# Shaping a minibinder against a Fic family toxin

The target is the putative Fic family toxin component of a toxin-antitoxin system from Bacilli, and its sequence here may cover just one domain.

Target sequence: MFSKAAVLLINLIKKHPFHNANKRTAFLAAYIFLKLNGYSLKMENQEVVGFVVKIATYQGEFDELKEATTDVLKNNSTKIDTKK

Starting minibinder, 94 residues: SKLEELFKKMKENGAEKYADELKELFLEVKSGEFGGEKYSKKEVADGIAYVFVRMFFEDEEEFKEANKELVSYILEKLENGKYEELKEEFLNYQ

Here is the predicted structure of the unmutated complex.
């Protein structure tokens, strides 16, 4: 599911890279997707900007971008399940 | 309409498993704050529409049409404060 979140985020950024508002929308879409799958994505705003810009400017292999993006999403997400 | 197709696909693909998550999500939609960050109604409409349309429409032409319909639908509801109606539409296809 994190890899699906990564593909969703990358496709939005790469196929529709218009303005900073679109970058915020891309992150929000990833947030919403992960929330629907029981995870809370949390990143500081400065980290979000850097993350999205790196995706937008990446010119290498898609599978490498997908894996790196997946790792960032995993590392910044926590399972929502209540402990009690 | 493409909107009706989307809601049918949600039901057919077990979207009922999202019911609790949808309810929690719509609390954030109502506040406009997602993960502690404030978003405009337009950003919210774009984000929700993209997730749901992309989850169920892989064809780019179908995606564009469905996305346009859903963005307009969501934004109108948000701008007019119709958060419960919007939530019920997503939940009723459960």

The site is largely helical. Target Leu28, Ala29, Ile32, Phe33 and Leu36 form a nonpolar surface, joined by target Leu8 and Leu12, while target Arg24, Tyr31 and Lys35 offer polar partners. The binder covers it with helices 2 and 3 and the loop between them.

Each round makes substitutions in the incumbent, the best binder so far, and is judged against it. All structures and binding effects here are computed, and only experiments could confirm them.

## Round 1: Leu25→Ile/Glu28→Tyr/Ile48→Trp/Tyr50→Phe

These four substitutions are predicted to diminish binding sharply, leaving no reliable bound arrangement. In the starting binder, Leu25 rests on target Ile32, Glu28 engages target Tyr31 and Lys35, and Tyr50 hydrogen-bonds to the backbone of target Leu8 and Leu12. Phenylalanine lacks the hydroxyl for those bonds, and tryptophan at binder position 48 may crowd target Ile32, but the effects cannot be separated.

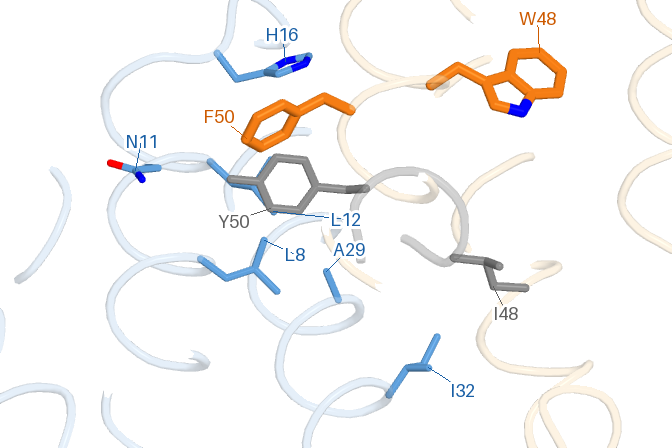
Tyr50→Phe/Ile48→Trp near target Leu8, Leu12 and Ile32, with old side chains in gray, new ones in orange and target residues in blue. These views use one predicted model apiece and draw its polar contacts as dashes; the text follows the consensus of the predictions, so the two can differ.

## Round 2: Leu22→Trp/Phe34→Gly

This pair scores far below the starting design. Binder Leu22 originally lies against target Leu36, and binder Phe34 covers target Leu28 and Tyr31. The variant cannot be placed with confidence. Glycine removes the aromatic cover and may loosen the loop, while tryptophan may be too large for the leucine's place.

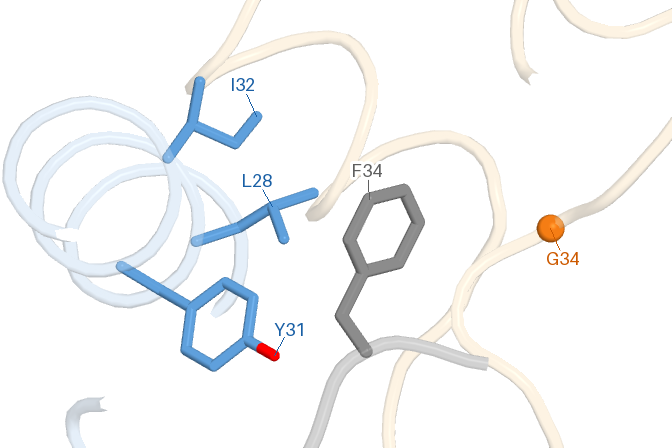
Phe34→Gly beside target Leu28, Tyr31 and Ile32, with the variant laid onto the earlier pose.

## Round 3: Leu22→Gln/Phe34→Lys/Tyr50→Asn/Val51→Ala

The combination is computed to be very unfavorable, and no dependable complex emerges. Three binder side chains that pack against the target become much more polar, and binder Val51, which meets target Ala29, Ile32 and Phe33, shrinks. The likely cost is a broad loss of hydrophobic packing.

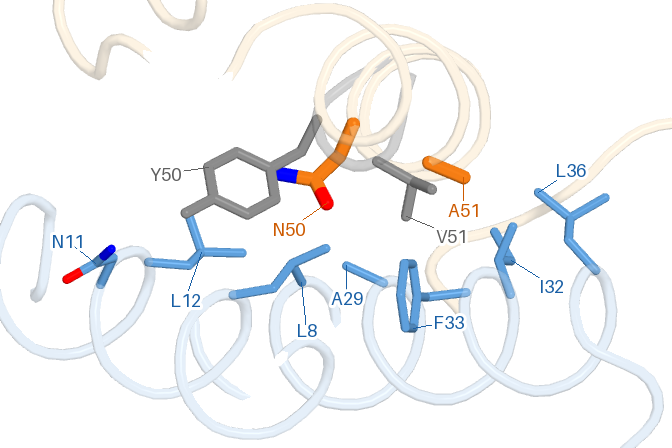
Tyr50→Asn/Val51→Ala overlaid on the earlier pose, near target Leu8, Leu12, Ala29, Ile32 and Phe33.

## Round 4: Glu28→Asp/Glu60→Arg

Predicted binding is greatly reduced by these two substitutions. Aspartate shortens the binder's reach toward target Tyr31 and Lys35, and arginine puts a positive charge where binder Glu60 paired with target Lys15. Either could matter, but the variant's position is too uncertain to tell. The starting design remains the incumbent.

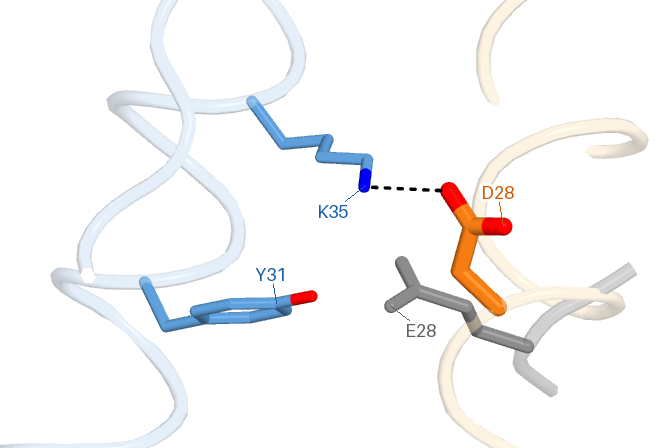
Glu28→Asp next to target Tyr31 and Lys35.

## Round 5: Glu37→Met/Val53→Ala

Together these are predicted to boost binding, and the variant becomes the incumbent. Binder loop residue 37 gives up a salt bridge with target Arg24 and, as methionine, settles against target Phe27, Asn45 and Val48. Binder Glu60 also loses its pairing with target Lys15.

Binder position 53 has no lasting target contact before or after, so the methionine is the likelier contributor. Burying nonpolar surface can be worth more than an exposed salt bridge, which must compete with water.

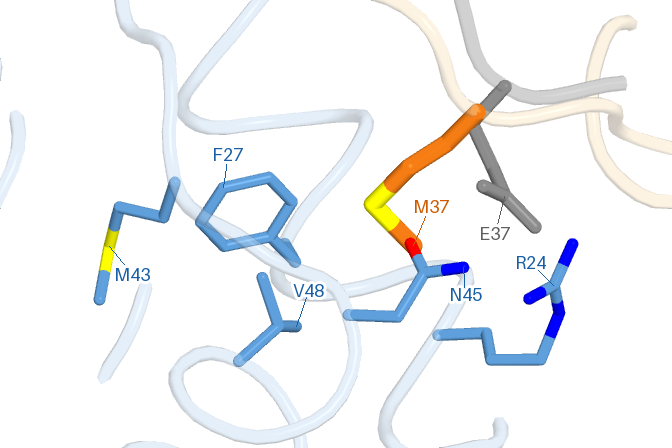
Glu37→Met among target Arg24, Phe27, Asn45 and Val48.

## Round 6: Asp20→Glu/Met37→Phe/Lys38→Arg/Lys64→Arg

This set is predicted to be very harmful, with no trustworthy placement on the target. Three substitutions preserve charge, at binder positions that make little target contact or, for Lys38, a backbone hydrogen bond. Suspicion therefore falls on binder Phe37, whose rigid ring may not fit where flexible methionine does.

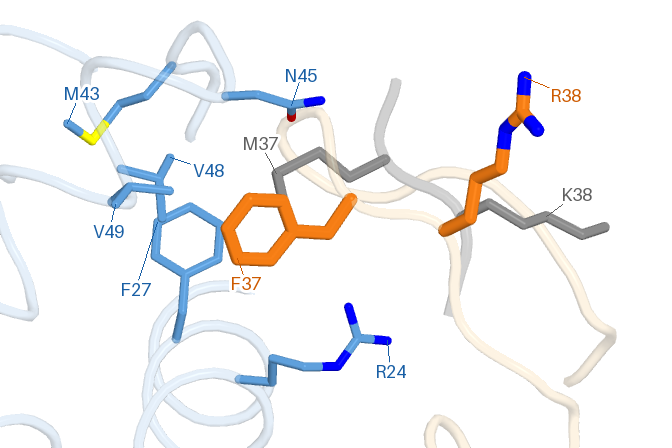
Met37→Phe/Lys38→Arg near target Arg24, Phe27, Asn45 and Val48.

## Round 7: Tyr18→Phe/Asn67→Lys

Predicted binding is essentially unchanged by this pair, so the incumbent stays. Binder residue 18 goes from packing against target Leu36 to grazing it, binder residue 67 leaves target Phe18, and binder Met37 slips off target Asn45. These particular contacts appear to count for little.

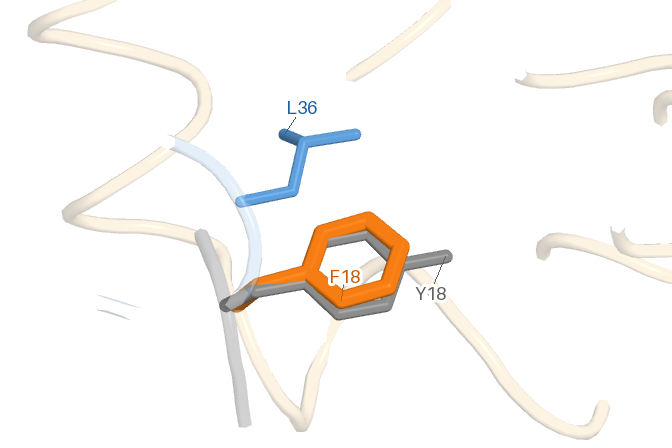
Tyr18→Phe beside target Leu36.

## Round 8: Phe34→Tyr/Met37→Val

With these loop substitutions, the design scores below the incumbent. Binder Tyr34 still covers target Leu28 and Tyr31, and the shorter Val37 reaches target Phe27 and Val48 but not Asn45. Binder Gly35 switches its backbone hydrogen bond from target Tyr31 to Met43. This suggests a shifted loop, which new contacts elsewhere, including binder Ile48 on target Ile32, do not make up for.

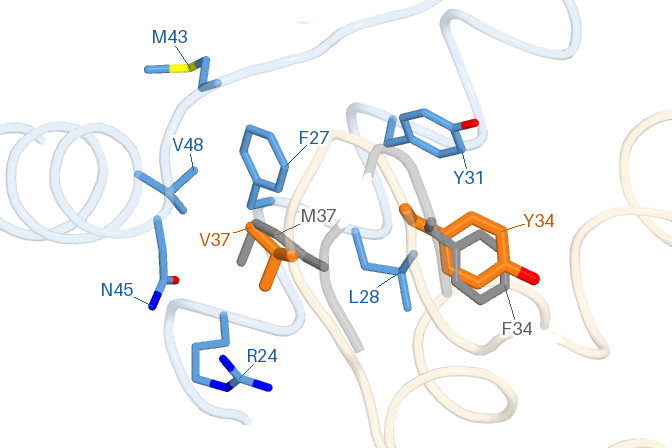
Met37→Val/Phe34→Tyr with target Phe27, Leu28, Tyr31, Met43 and Val48.

## Round 9: Tyr18→Lys/Glu21→Arg/Tyr39→Val/Phe52→Leu

The four together are computed to be unfavorable. Binder Arg21 gains a salt bridge with target Asp81 and a hydrogen bond to the backbone of target Leu36. However, binder residues 18 and 52 now only brush that leucine, Val39 misses target Arg24, and Met37 leaves target Asn45 and Val48. The new polar contacts seem a poor exchange for the lost packing.

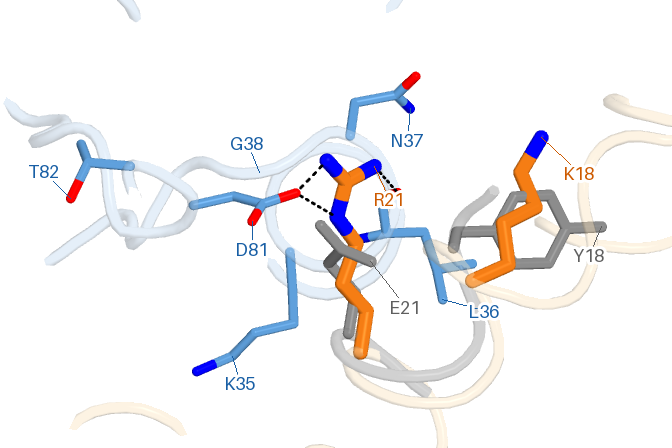
Glu21→Arg/Tyr18→Lys around target Leu36, Asn37, Gly38 and Asp81.

## Round 10: Glu28→Tyr/Tyr50→Trp

These larger aromatics are predicted to diminish binding severely. Binder Tyr28 hardly reaches target Tyr31 and Lys35, forfeiting the glutamate's hydrogen bond and salt bridge. Binder Trp50 keeps target Leu12 and finds Phe18, but loses its packing on target Leu8 and Pro17 and the hydrogen bond to the Leu8 backbone. Either disruption could explain the drop.

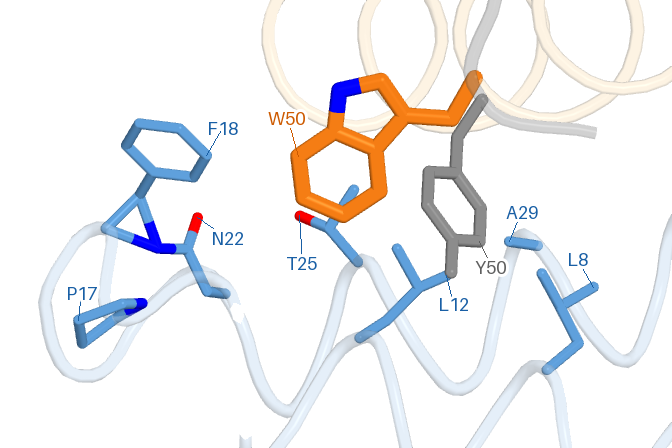
Tyr50→Trp amid target Leu8, Leu12, Pro17 and Phe18.

## Round 11: Phe34→Leu/Lys38→Trp

This pair is predicted to be harmless, though it offers no clear gain and is not kept. Binder Leu34 covers target Leu28 and Tyr31 as phenylalanine did, so a ring seems optional there. Binder residue 38 holds target Arg24 through its backbone, which may be why tryptophan is tolerated. Binder Met37 loses target Asn45 and Val48 at no evident net cost, a caution against crediting those exact contacts.

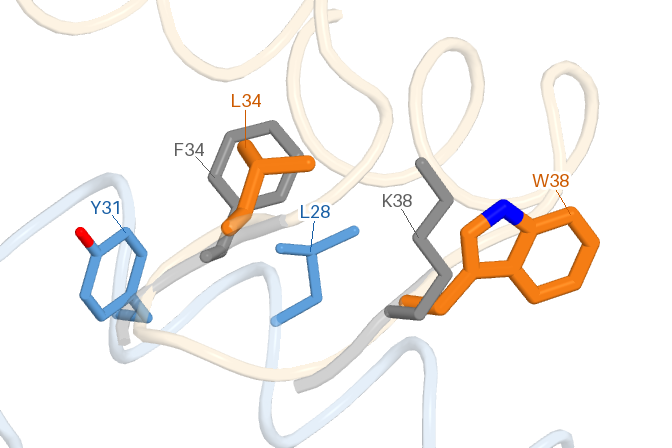
Phe34→Leu/Lys38→Trp with target Leu28 and Tyr31.

## Round 12: Glu21→Gln/Glu28→Asp/Tyr39→Arg/Glu43→Gln

Predicted binding is reduced for this set. Binder Gln21 and Asp28 retain their predecessors' contacts, and the losses cluster at target Arg24. Binder residue 39 stops packing against it, residue 43 loses its salt bridge, and the backbone hydrogen bond from binder Lys38 disappears. Removing an acid and adding a positive charge plausibly makes the binder a poor host for that arginine.

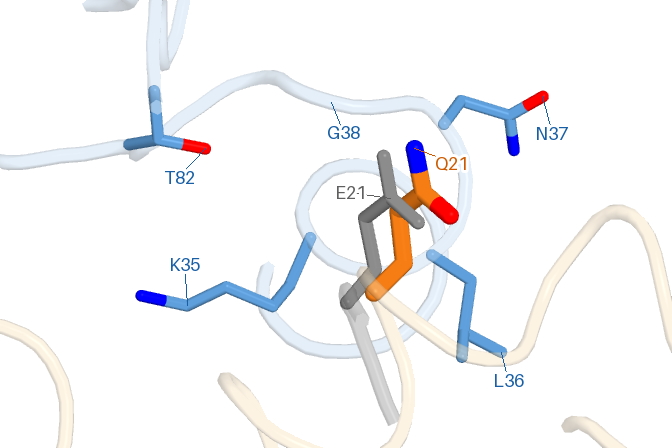
Glu21→Gln near target Lys35 and Leu36.

## Round 13: Ser31→Thr/Asp46→Tyr/Gly47→Ala/Lys64→Glu

This variant scores above the incumbent, and all four substitutions carry forward. In binder helix 3, Gly47 only skims the surface, whereas Ala47 sits against target Leu28 and Ala29. Its methyl group probably fills a small gap, and alanine also favors a helix more than glycine does.

Credit may be shared, since binder Glu64 forms a salt bridge with target Lys15 and binder Glu43 gains packing on target Arg24. Binder positions 31 and 46 still make little or no target contact.

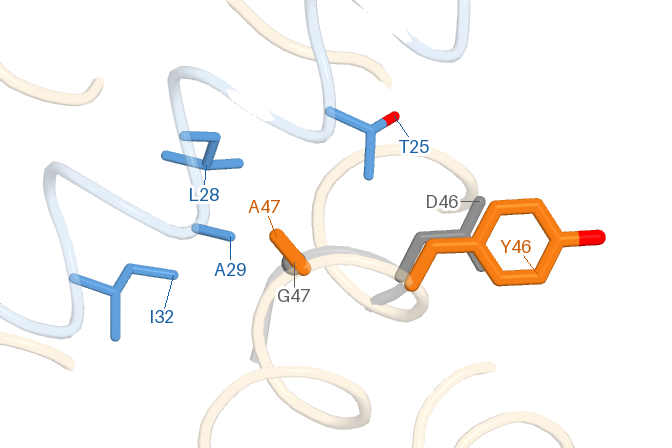
Gly47→Ala/Asp46→Tyr facing target Thr25, Leu28, Ala29 and Ile32.

## Round 14: Tyr50→Ile/Phe52→Asp

Replacing these two aromatics is computed to be highly unfavorable, and no credible bound position results. In the incumbent, Tyr50 lies on target Leu8 and Leu12, and Phe52 on target Leu36. Isoleucine has less reach, and aspartate would probably pay heavily to shed water beside a leucine.

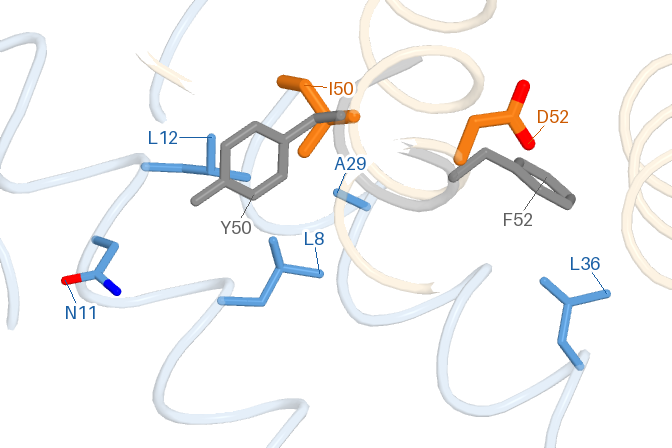
Tyr50→Ile/Phe52→Asp near target Leu8, Leu12 and Leu36.

## Round 15: Tyr39→Phe/Leu78→Ile

Predicted binding is improved by this pair, giving a new incumbent. Binder Phe39 meets target Arg24 and Leu28 just as tyrosine did, and binder residue 78 has no persistent target contact in either form. The tyrosine hydroxyl appears dispensable, but the contacts do not explain the gain.

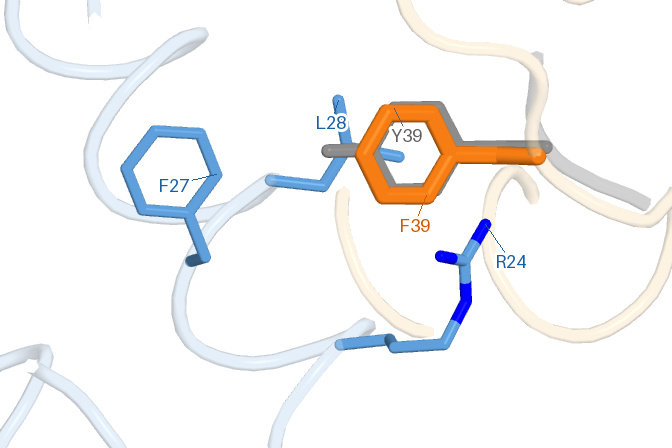
Tyr39→Phe beside target Arg24, Phe27 and Leu28.

## Round 16: Phe34→Tyr/Tyr50→Trp

The design with this pair scores far below the incumbent. Binder Tyr34 keeps its packing, but Gly35 loses its backbone hydrogen bond to target Tyr31, as in round 8. Binder Trp50 touches target Leu12 and Pro17 and leaves target Leu8, a loss also seen in round 10. The larger ring system seems unable to sit as tyrosine does.

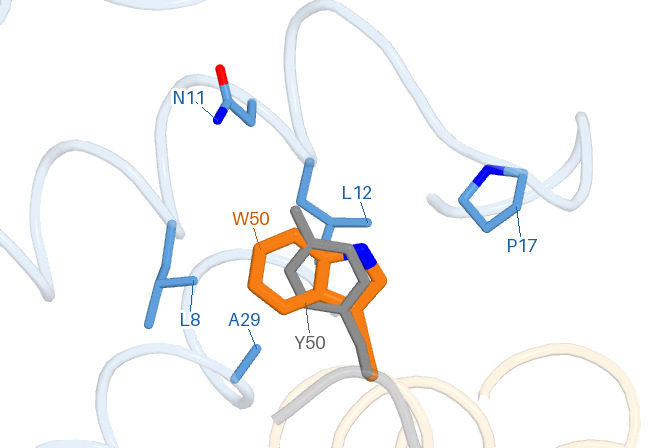
Tyr50→Trp with target Leu8, Leu12 and Pro17.

## Round 17: Met37→Lys/Ala47→Tyr

These substitutions are predicted to be strongly harmful, and the complex is no longer well defined. Binder Ala47 lies close against target Leu28 and Ala29, where a tyrosine probably has no room. Lysine at binder position 37 also brings a charge to the spot where methionine meets target Asn45 and Val48.

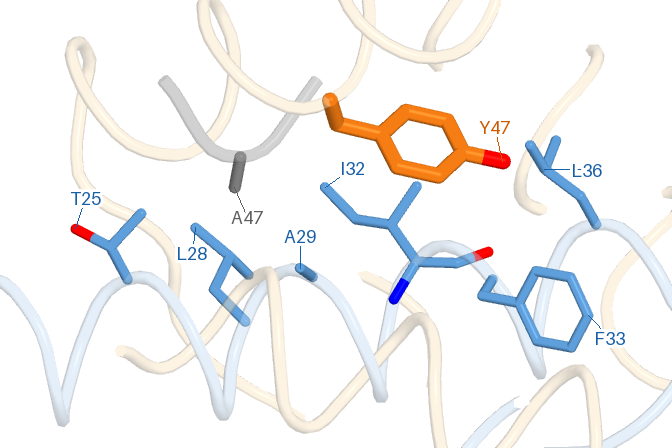
Ala47→Tyr superimposed on the earlier pose, near target Thr25, Leu28, Ala29 and Ile32.

## Round 18: Ser1→Asp/Lys30→Asp/Thr31→Asp/Tyr50→Phe

Predicted binding is steeply reduced with these four. None of the new aspartates steadily touches the target, and binder Phe50 still rests on target Leu8 and Leu12. Elsewhere, binder Leu22 loses target Leu36 while Met37 gains target Phe27. Such modest shifts hardly account for the result. The missing hydroxyl or the added negative charge may be responsible.

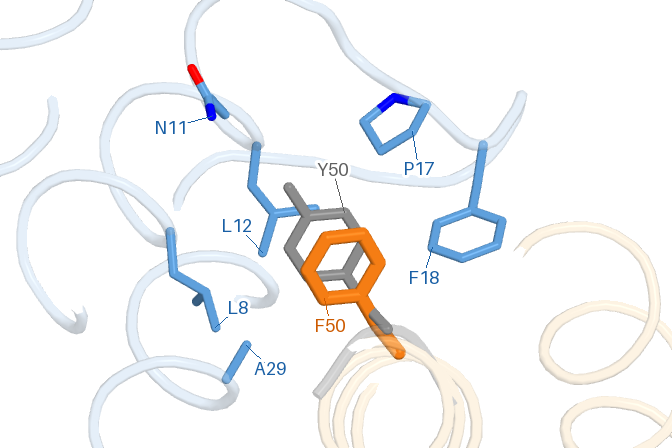
Tyr50→Phe near target Leu8, Asn11 and Leu12.

## Round 19: Met37→Glu/Glu64→Lys

Restoring these two starting residues is computed to be unfavorable. Binder Glu37 returns to its salt bridge with target Arg24 and abandons target Asn45 and Val48. Binder position 64 has no stable target contact in either the current incumbent or the variant. As in round 5, this points to a preference for methionine at binder position 37 without isolating it.

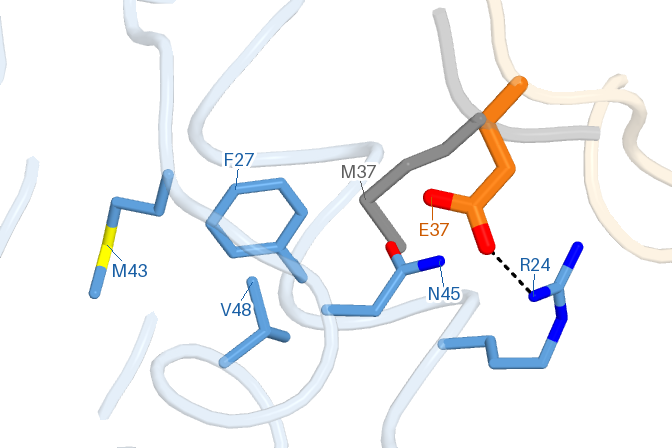
Met37→Glu among target Arg24, Phe27, Asn45 and Val48.

## The final design

The best design is the incumbent from round 15, which scores far above the start and has a confidently predicted interface. It carries Ser31→Thr/Glu37→Met/Tyr39→Phe/Asp46→Tyr/Gly47→Ala/Val53→Ala/Lys64→Glu/Leu78→Ile.

Final sequence: SKLEELFKKMKENGAEKYADELKELFLEVKTGEFGGMKFSKKEVAYAIAYVFARMFFEDEEEFEEANKELVSYILEKIENGKYEELKEEFLNYQ

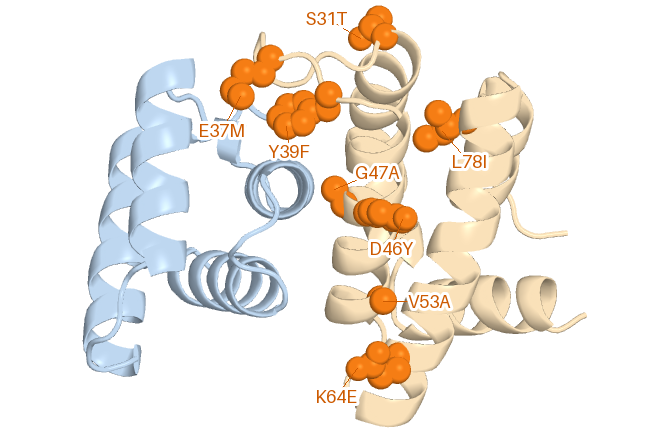
The final complex, with the target in pale blue, the binder in pale orange and side chains that differ from the start as orange spheres.

## What this target wants from a binder

The predictions favor a close-fitting hydrophobic face, although every preference is inferred from substitutions made in groups. Binder Tyr18, Leu22, Leu25, Val51, Phe52 and Met55 cover the surface around target Ile32, Phe33 and Leu36. Alanine at binder position 47 suits the space over target Leu28 and Ala29. Tyrosine is favored at binder position 50, against target Leu8 and Leu12, as every variant replacing it scores far lower.

In the binder loop, the predictions favor phenylalanine or leucine at 34, flexible methionine at 37 and phenylalanine at 39, while 38 works through its backbone and appears more permissive. Acids complete the interface, with binder Glu28 serving target Tyr31 and Lys35, and binder Glu43 pairing with target Arg24.

The same predictions argue against polar or charged replacements in the binder's hydrophobic face, extra bulk at its positions 28, 47, 48 and 50, and added positive charge facing target Arg24.